Client: What chemical problem does this site on the SCP2 domain-containing protein from Thermotogota pose for an antibody Fv?

Consultant: It mixes greasy side chains with charges of both signs, so a binder has to cover nonpolar surface without leaving polar groups buried and unpaired.

Client: Here is the target: MTAEKIARIIKEHFDEISVGDFSGTFQIIVHGETSEAFSFIFSEGKMEFAKGKIDNPDCTIETDEATFQALLEGTKRPMAAFMTGKLKVTGNLDLALKFGQMLG

And the starting Fv: VH: QVQLVQSGAEVKKPGSSVKVSCKASGGSFLLYTISWVRQAPGQGLEWMGGIIPLFDSTNYAQKFQGRVTITADESTSTAYMELSSLRSEDTAVYYCARSKLLRLYFDFWGQGTLVTVSS VL: DIVMTQSPDSLAVSLGERATINCKSSQSLDDDIFGIIRLAWYQQKPGQPPKLLIYWASKKESGVPDRFSGSGSGTDFTLTISSLQAEDVAVYYCQQAYFLPLTFGQGTKVEIK

Backbone model:
């Protein structure tokens, strides 16, 4: 439930902004009652969203529902989540930073 | 175009409660936190709290914890702020304002609702 | 809580002259991971709600005149009006957008000298 709401927020955010020439493939994994996977594929000025895993993503971002909700609410900063292992990032870190910057 | 329209001015007695509405139009209601910020006459801006409607998640400034209740109705795109146990020092203009999630700054503000608390 | 302190409390500036408003936060507003500086500025004219001018310390909101600019990082921030106009008479607020509870500076009243 909350994982789907988190994915929806991310999807709607990127639907509302211009991503310019940003490109890359992102695997988002959200752990809650079940672990859910979502993919975000940026190419040619647009973003494609799907539920499920993708092969060889450029970047995988993994967190739990409580941590992501705290980030959205402003009660936890990304560095604190990263340093405590609550936010895990693997793959292309420069792309992960750009992804996070576009989220805000 | 984004608009936040608030309910009209209210005159209240000490000890009572007030409930102010804020109807949002334009843009996605789900991408925004709706916050309430008040301004006493001649004073600055004071954040009271906010709600993320999609999660039905609220956060309140400690000063107002226990007296303020913020709710939202996604179906009407309307947020509400109820302040109880009113005192004369609660006389203020109450604004709703929205912020995009993660950004926490307010790109649009309601017109404000004057709440006057007097006996 | 992050305390926001503005200076001066009031400022009188001649038409066409530069107005400078300072804002200091009790802790850094830099987002070390993303390089985003989480500071916003608002203008509030009498009888009106606040209006967003600047976000991320230096980014102008759409429709904001070029004479407005924001700068700073860490804990020290400045709003500059390069050539004051009559319509710029207002109270200006900084706001940290870093962490809950959201907090504002006490405001700086700008008047024409």
């Amino acid at each position: 439930m909350t994982a789907e709401k988190i994915a929806r927020i991310i999807k709607e955010h990127f639907d509302e902004i211009s991503v310019g020439d940003f490109s890359g493939t992102f695997q988002i994994i959200v752990h809650g009652e079940t672990s859910e996977a979502f993919s975000f594929i940026f190419s040619e000025g647009k973003m494609e969203f799907a539920k499920g895993k993708i092969d060889n993503p450029d970047c995988t971002i993994e967190t739990d529902e409580a941590t992501f909700q705290a980030l959205l609410e402003g009660t936890k900063r990304p560095m604190a989540a990263f340093m405590t292992g609550k936010l895990k990032v693997t793959g292309n870190l420069d792309l992960a930073l750009k992804f996070g910057q576009m989220l805000g | 175009q984004v608009q936040l329209v608030q309910s009209g001015a209210e005159v209240k007695k000490p000890g009572s409660s007030v409930k102010v509405s804020c109807k949002a139009s334009g843009g996605s209601f789900l991408l925004y936190t709706i916050s309430w910020v008040r301004q006493a006459p001649g004073q600055g801006l004071e954040w009271m709290g906010g709600i993320i409607p999609l999660f039905d998640s609220t956060n309140y400034a400690q000063k107002f914890q226990g007296r303020v209740t913020i709710t939202a109705d996604e179906s009407t795109s309307t947020a509400y702020m109820e302040l109880s146990s009113l005192r004369s020092e609660d006389t203020a203009v109450y604004y709703c304002a929205r912020s995009k999630l993660l950004r926490l700054y307010f790109d649009f503000w309601g017109q404000g609702t004057l709440v006057t608390v007097s006996s | 809580d992050i305390v926001m302190t503005q200076s001066p409390d009031s400022l009188a500036v001649s038409l066409g002259e530069r107005a400078t408003i300072n804002c200091k936060s009790s802790q850094s507003l830099d987002d070390d991971i993303f390089g985003i500086i989480r500071l916003a500025w608002y203008q509030q004219k009498p009888g009106q709600p606040p209006k967003l001018l600047i976000y991320w310390a230096s980014k102008k909101e759409s429709g904001v005149p070029d004479r407005f600019s924001g700068s700073g990082s860490g804990t020290d921030f400045t709003l500059t009006i390069s050539s004051l106009q009559a319509e710029d008479v207002a109270v200006y607020y900084c706001q940290q957008a870093y962490f809950l509870p959201l907090t504002f500076g006490q405001g700086t009243k700008v008047e024409i000298k």

Consultant: The structures are computed, and each effect comes from comparing predicted interfaces, with nothing measured. Numbering runs sequentially along each chain. Binder residues carry HC or LC, for heavy or light chain; the rest are the target's. Each step modifies the parent, the best design so far.

Client: Does HC L30D reduce affinity for the target?

Consultant: No, it is predicted to raise it. In CDR-H1, the leucine only grazes Arg8 and Glu12, whereas aspartate forms a salt bridge with Arg8. HC Tyr32 also gains a hydrogen bond to Glu12. These gains seem to outweigh losses that include HC Lys100's bridge to Glu16. The swap stays.

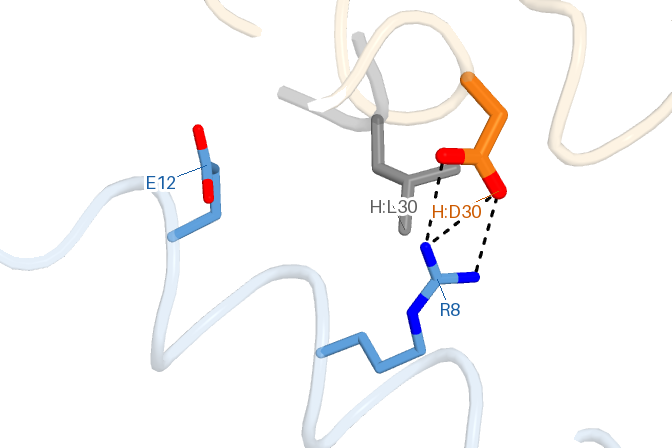
HC L30D beside Arg8 and Glu12, with the old side chain gray, the new one orange and target residues blue. Dashes in these pictures mark polar contacts in a single prediction; a bond that most other predictions lack is treated as absent in the text.

Client: Suppose I say HC L31D would impair recognition. True?

Consultant: True, predicted recognition suffers. The leucine rests against Arg8 and Glu12 and makes a backbone hydrogen bond to His13. Aspartate loses these contacts and puts its negative charge near Glu12, which probably repels it. We keep leucine.

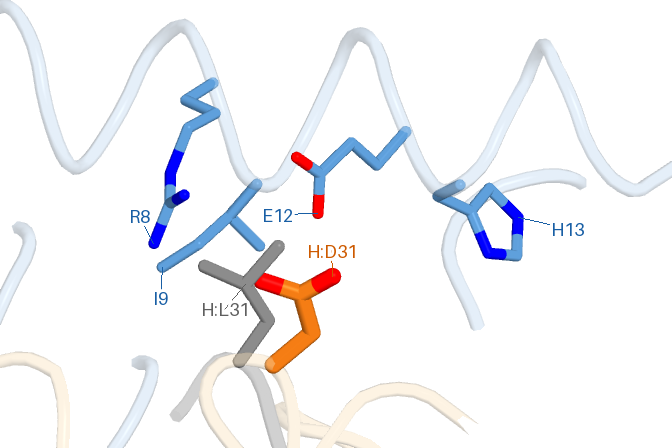
HC L31D with Arg8, Ile9, Glu12 and His13.

Client: What happens to binding with LC D31E?

Consultant: It is predicted to stay level. Either acid in this CDR-L1 position pairs with Arg77 and lies against Pro78, so the extra methylene appears to add nothing. The parent stands.

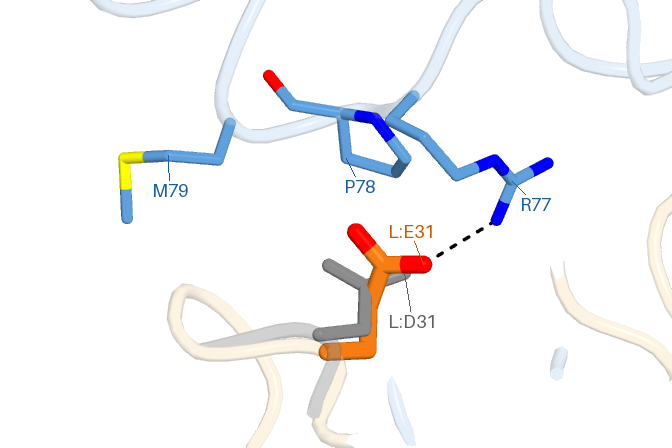
LC D31E with Arg77, Pro78 and Met79.

Client: Would HC S28K bind more weakly than the parent, or more strongly?

Consultant: Probably neither; the predictions are roughly equal. Serine hydrogen-bonds to Glu12, while lysine merely brushes it and forms no salt bridge despite the opposite charge. Serine stays.

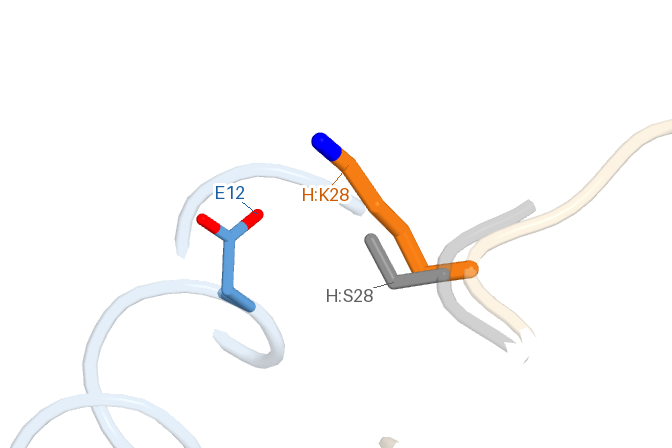
HC S28K near Glu12.

Client: Does HC D30H + HC L104F reduce affinity?

Consultant: Yes, in the prediction it does. Histidine contacts Arg8 and hydrogen-bonds to Glu12, but gives up the salt bridge. In CDR-H3, phenylalanine extends leucine's contact with Gly74 to Leu72 and Glu73. Losing the bridge is a plausible cause, though either swap could be responsible. Both are dropped.

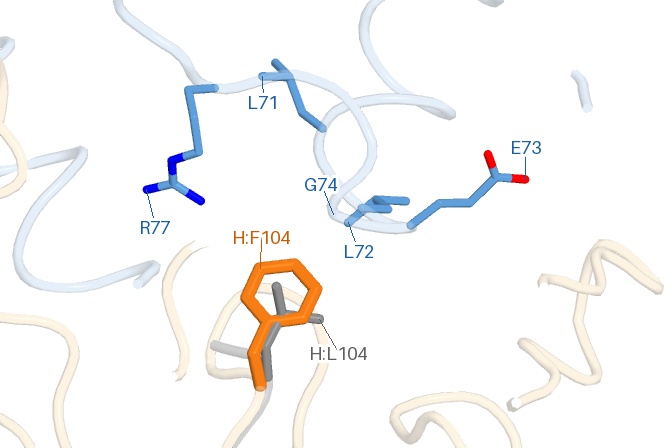
HC L104F with Leu71, Leu72, Glu73, Gly74 and Arg77.

Client: HC Y105R would impair recognition: true?

Consultant: Not true; predicted recognition improves. Tyrosine has no stable contact, but arginine reaches the backbone of Gly104, the target's last residue, with a hydrogen bond. LC Trp56 gains one there too, and HC Lys100 and HC Leu101 gain bonds to Glu12 and His13. A long, positive donor plausibly suits the exposed oxygens at a chain end. This becomes the parent.

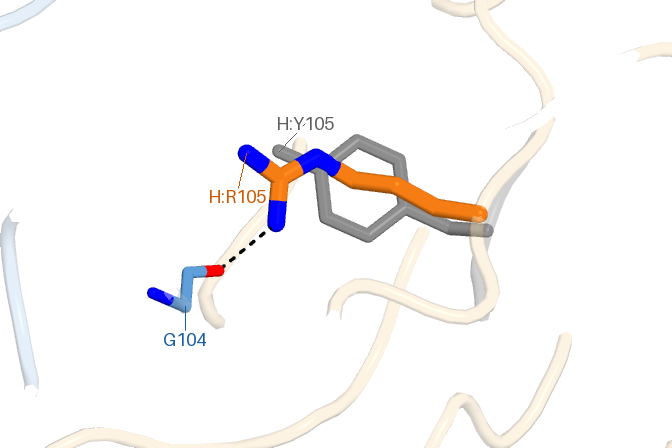
HC Y105R near Gly104.

Client: What happens to binding with HC K100H + LC D31Q?

Consultant: Predicted binding deteriorates sharply. Lysine bonds to the Glu12 backbone and lies against His13, while histidine only skims Ile9 and His13. Glutamine loses the Arg77 salt bridge and finds no lasting partner. Polar contacts vanish on both chains, so I can't apportion the damage. Neither swap stays.

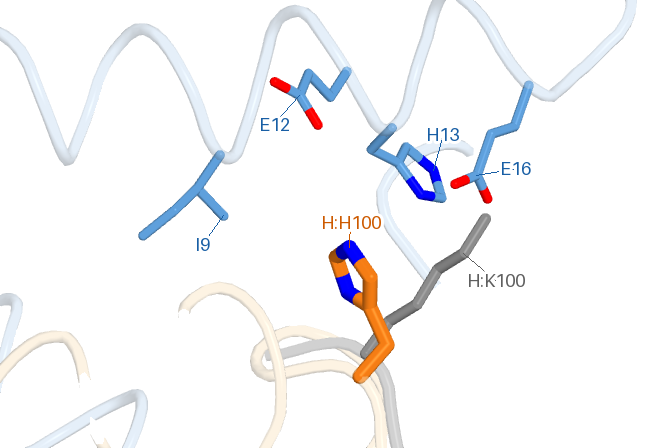
HC K100H with Ile9, Glu12, His13 and Glu16.

Client: Is HC L54N + LC L100R weaker than the parent, or stronger?

Consultant: Much weaker, the prediction says. In CDR-H2, asparagine keeps leucine's contact with Lys5 and adds a backbone hydrogen bond, but loses Ile9. In CDR-L3, arginine retains the backbone bond to Gly74 and adds one to Glu73, but stops packing against Gly74 and Thr75. The new bonds may be poor compensation for lost nonpolar contact. Both leucines remain.

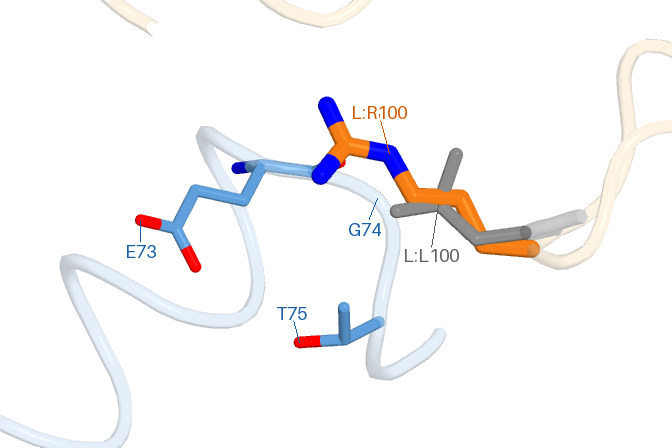
LC L100R with Glu73, Gly74 and Thr75.

Client: Does HC L54R + HC L102I reduce affinity?

Consultant: Yes, the predicted drop is large. Arginine still touches Lys5 and Ile9 and gains a salt bridge to Glu12, but HC Asp30's bridge to Arg8 disappears. Isoleucine holds Leu72 and Leu103 yet loses Leu71, perhaps because it branches closer to the backbone. Either change could matter, and the parent stands.

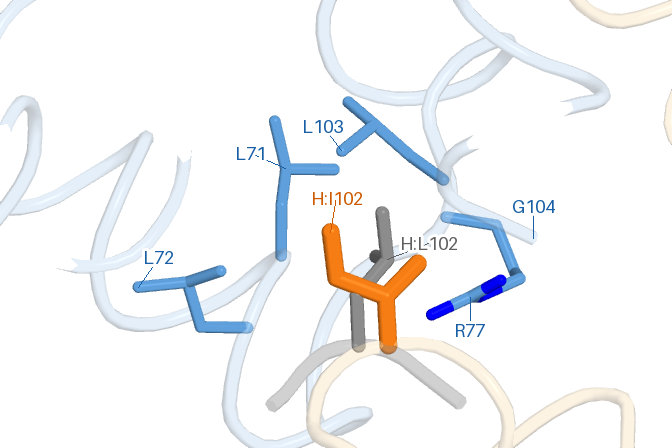
HC L102I with Leu71, Leu72, Arg77, Leu103 and Gly104.

Client: Is it true that HC D30F + HC L31I would impair recognition?

Consultant: True, and severely, as modelled. Phenylalanine replaces the Arg8 salt bridge with a glancing touch, and isoleucine keeps Glu12 but loses leucine's contact with Arg8. Together they largely release that arginine, which probably explains the decline. Both are discarded.

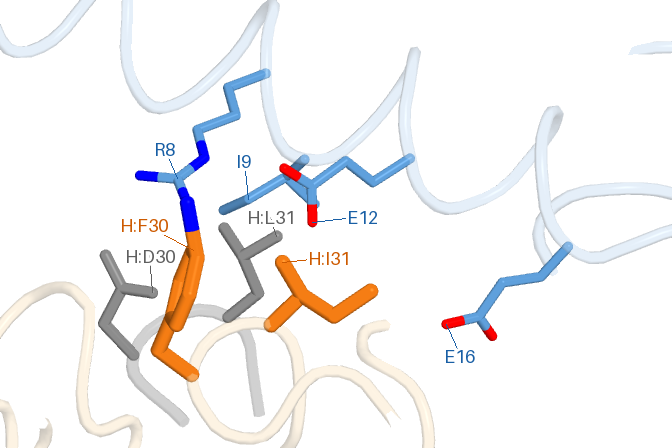
HC D30F + HC L31I with Arg8, Ile9, Glu12 and Glu16.

Client: What happens to binding with HC S57T?

Consultant: It is expected to stay level. Both residues offer Glu73 a hydroxyl for hydrogen bonding from CDR-H2, and the added methyl finds no new contact. We keep serine.

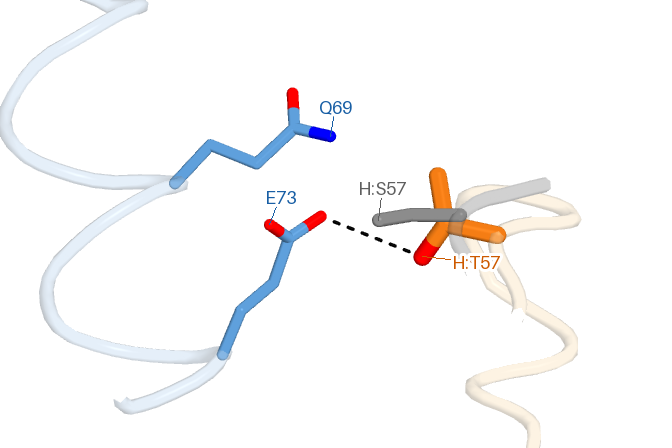
HC S57T with Gln69 and Glu73.

Client: Would HC S28R + LC I33L bind more weakly or more strongly?

Consultant: More weakly, by prediction. Arginine turns serine's now marginal contact with Glu12 into a salt bridge, but HC Tyr32 loses its hold on that glutamate. Leucine covers Pro78, Met79 and Phe82 just as isoleucine does. The contacts don't clearly identify a cause, and neither swap is kept.

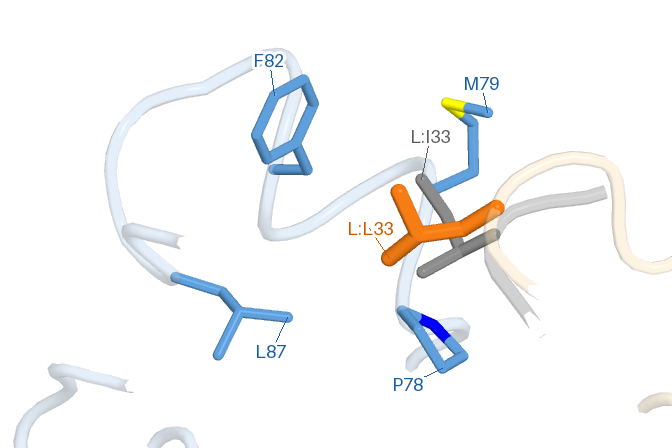
LC I33L with Pro78, Met79, Phe82 and Leu87.

Client: Does LC D32L + LC G35F reduce affinity?

Consultant: No, predicted affinity rises. The original CDR-L1 residues hardly reach the target. Now leucine settles against Met79, while phenylalanine covers Leu97 and makes a backbone hydrogen bond to Gln101. Burying more nonpolar surface probably helps, though neither swap earns the credit alone. Around Arg77, LC Asp31's salt bridge goes, LC Gln27 gains a hydrogen bond, and the like charge of LC Arg38 is no longer close. Both swaps carry forward.

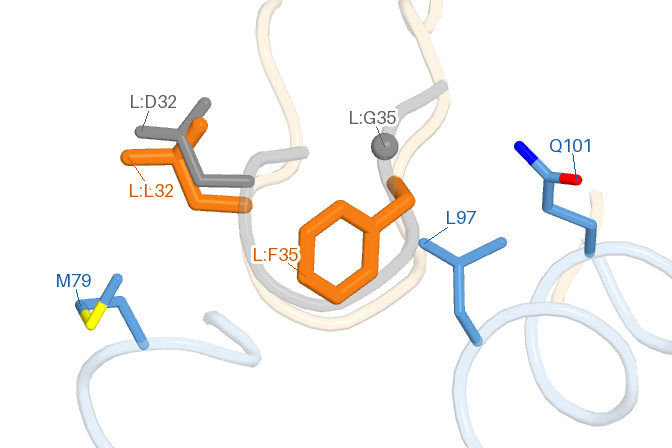
LC D32L + LC G35F with Met79, Leu97 and Gln101.

Client: LC I36H would impair recognition: true?

Consultant: True, according to the prediction. Isoleucine spans Gln101 and Gly104; histidine contacts only Gln101, and neighboring LC Phe35 loses its backbone bond. The flat, polar ring seems to fit less well, so isoleucine stays.

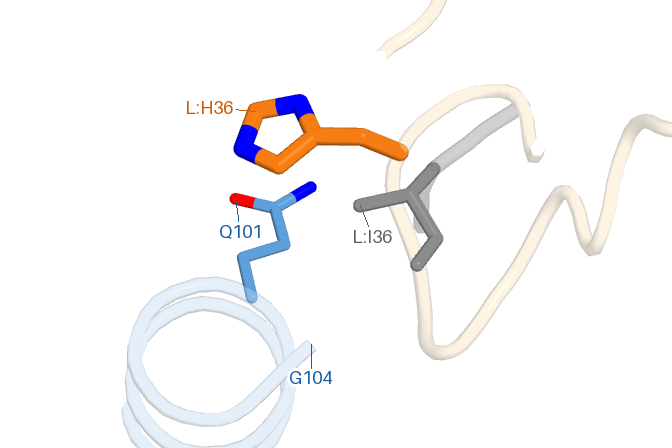
LC I36H with Gln101 and Gly104.

Client: What happens to binding with HC S28W?

Consultant: Predicted binding holds steady. Tryptophan, like serine, only grazes Arg8 and Glu12, suggesting that the extra bulk sits outside the interface. The parent is unchanged.

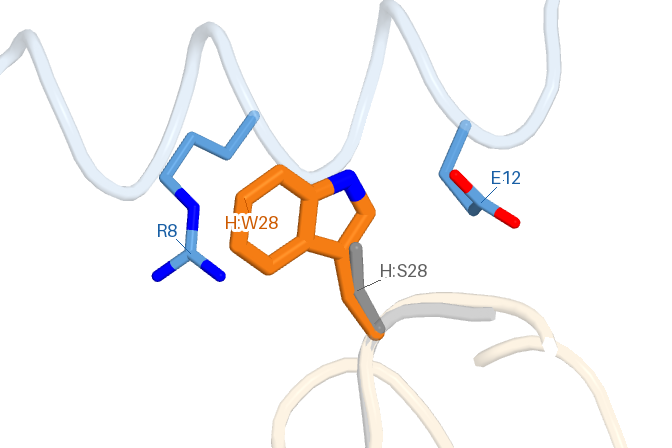
HC S28W near Arg8 and Glu12.

Client: Is HC L54P + LC F34S weaker than the parent, or stronger?

Consultant: Far weaker, as computed. Proline gives up leucine's packing against Lys5 and Ile9, only skimming Met1 and Lys5. Serine makes a backbone bond to Gln101 but abandons the ring's contacts with Pro78 and Gly100. Nonpolar coverage shrinks in two places, and both may contribute. We keep neither.

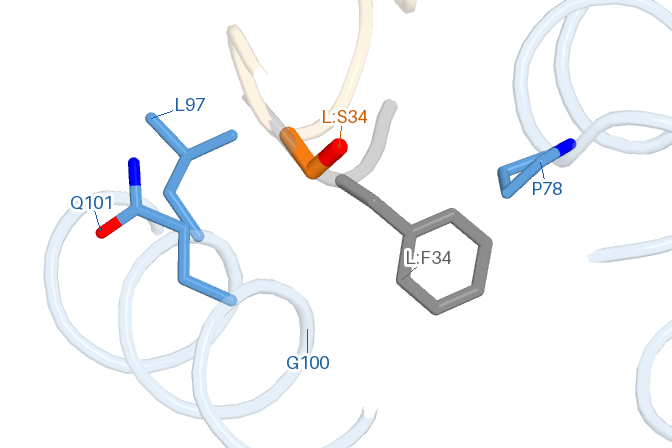
LC F34S with Pro78, Leu97, Gly100 and Gln101.

Client: Which design comes out best overall?

Consultant: The one carrying HC L30D + HC Y105R + LC D32L + LC G35F. It is predicted to bind far better than the start, with a confidently modelled interface.

Its sequence is: VH: QVQLVQSGAEVKKPGSSVKVSCKASGGSFDLYTISWVRQAPGQGLEWMGGIIPLFDSTNYAQKFQGRVTITADESTSTAYMELSSLRSEDTAVYYCARSKLLRLRFDFWGQGTLVTVSS VL: DIVMTQSPDSLAVSLGERATINCKSSQSLDDLIFFIIRLAWYQQKPGQPPKLLIYWASKKESGVPDRFSGSGSGTDFTLTISSLQAEDVAVYYCQQAYFLPLTFGQGTKVEIK

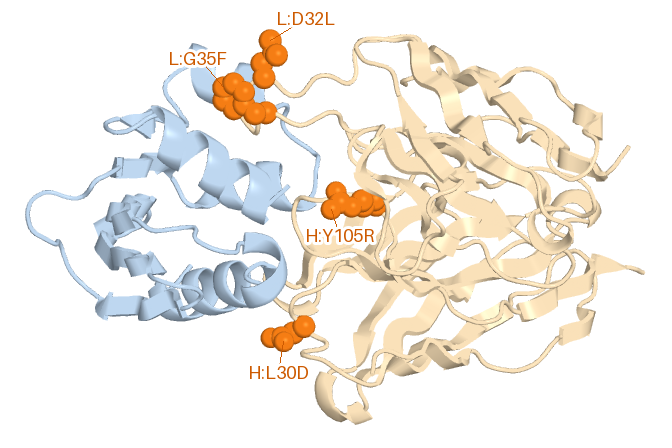
The whole final complex, with the target pale blue, the binder pale orange and side chains that differ from the start as orange spheres.

Client: So what does this target want from a binder?

Consultant: The predictions favor nonpolar coverage anchored by well-placed polar groups. They favor aspartate at HC 30 facing Arg8, leucine at HC 31 beside Glu12, and arginine at HC 105 reaching the Gly104 backbone. HC Lys100 and a hydroxyl at HC 57 supply further hydrogen bonds.

In CDR-L1, they favor a hydrophobic run from LC Leu32 through LC Ile36, covering Pro78, Met79, Phe82, Leu97 and the target's last helix. HC Leu54 against Ile9, HC Leu102 against Leu71, Leu72 and Leu103, and LC Leu100 against Gly74 also look worth keeping, although the evidence for them comes from paired swaps. HC 28 tolerates lysine or tryptophan without gain.

They argue against an acid at HC 31, histidine at LC 36, releasing Arg8, and trading established nonpolar packing for an extra hydrogen bond.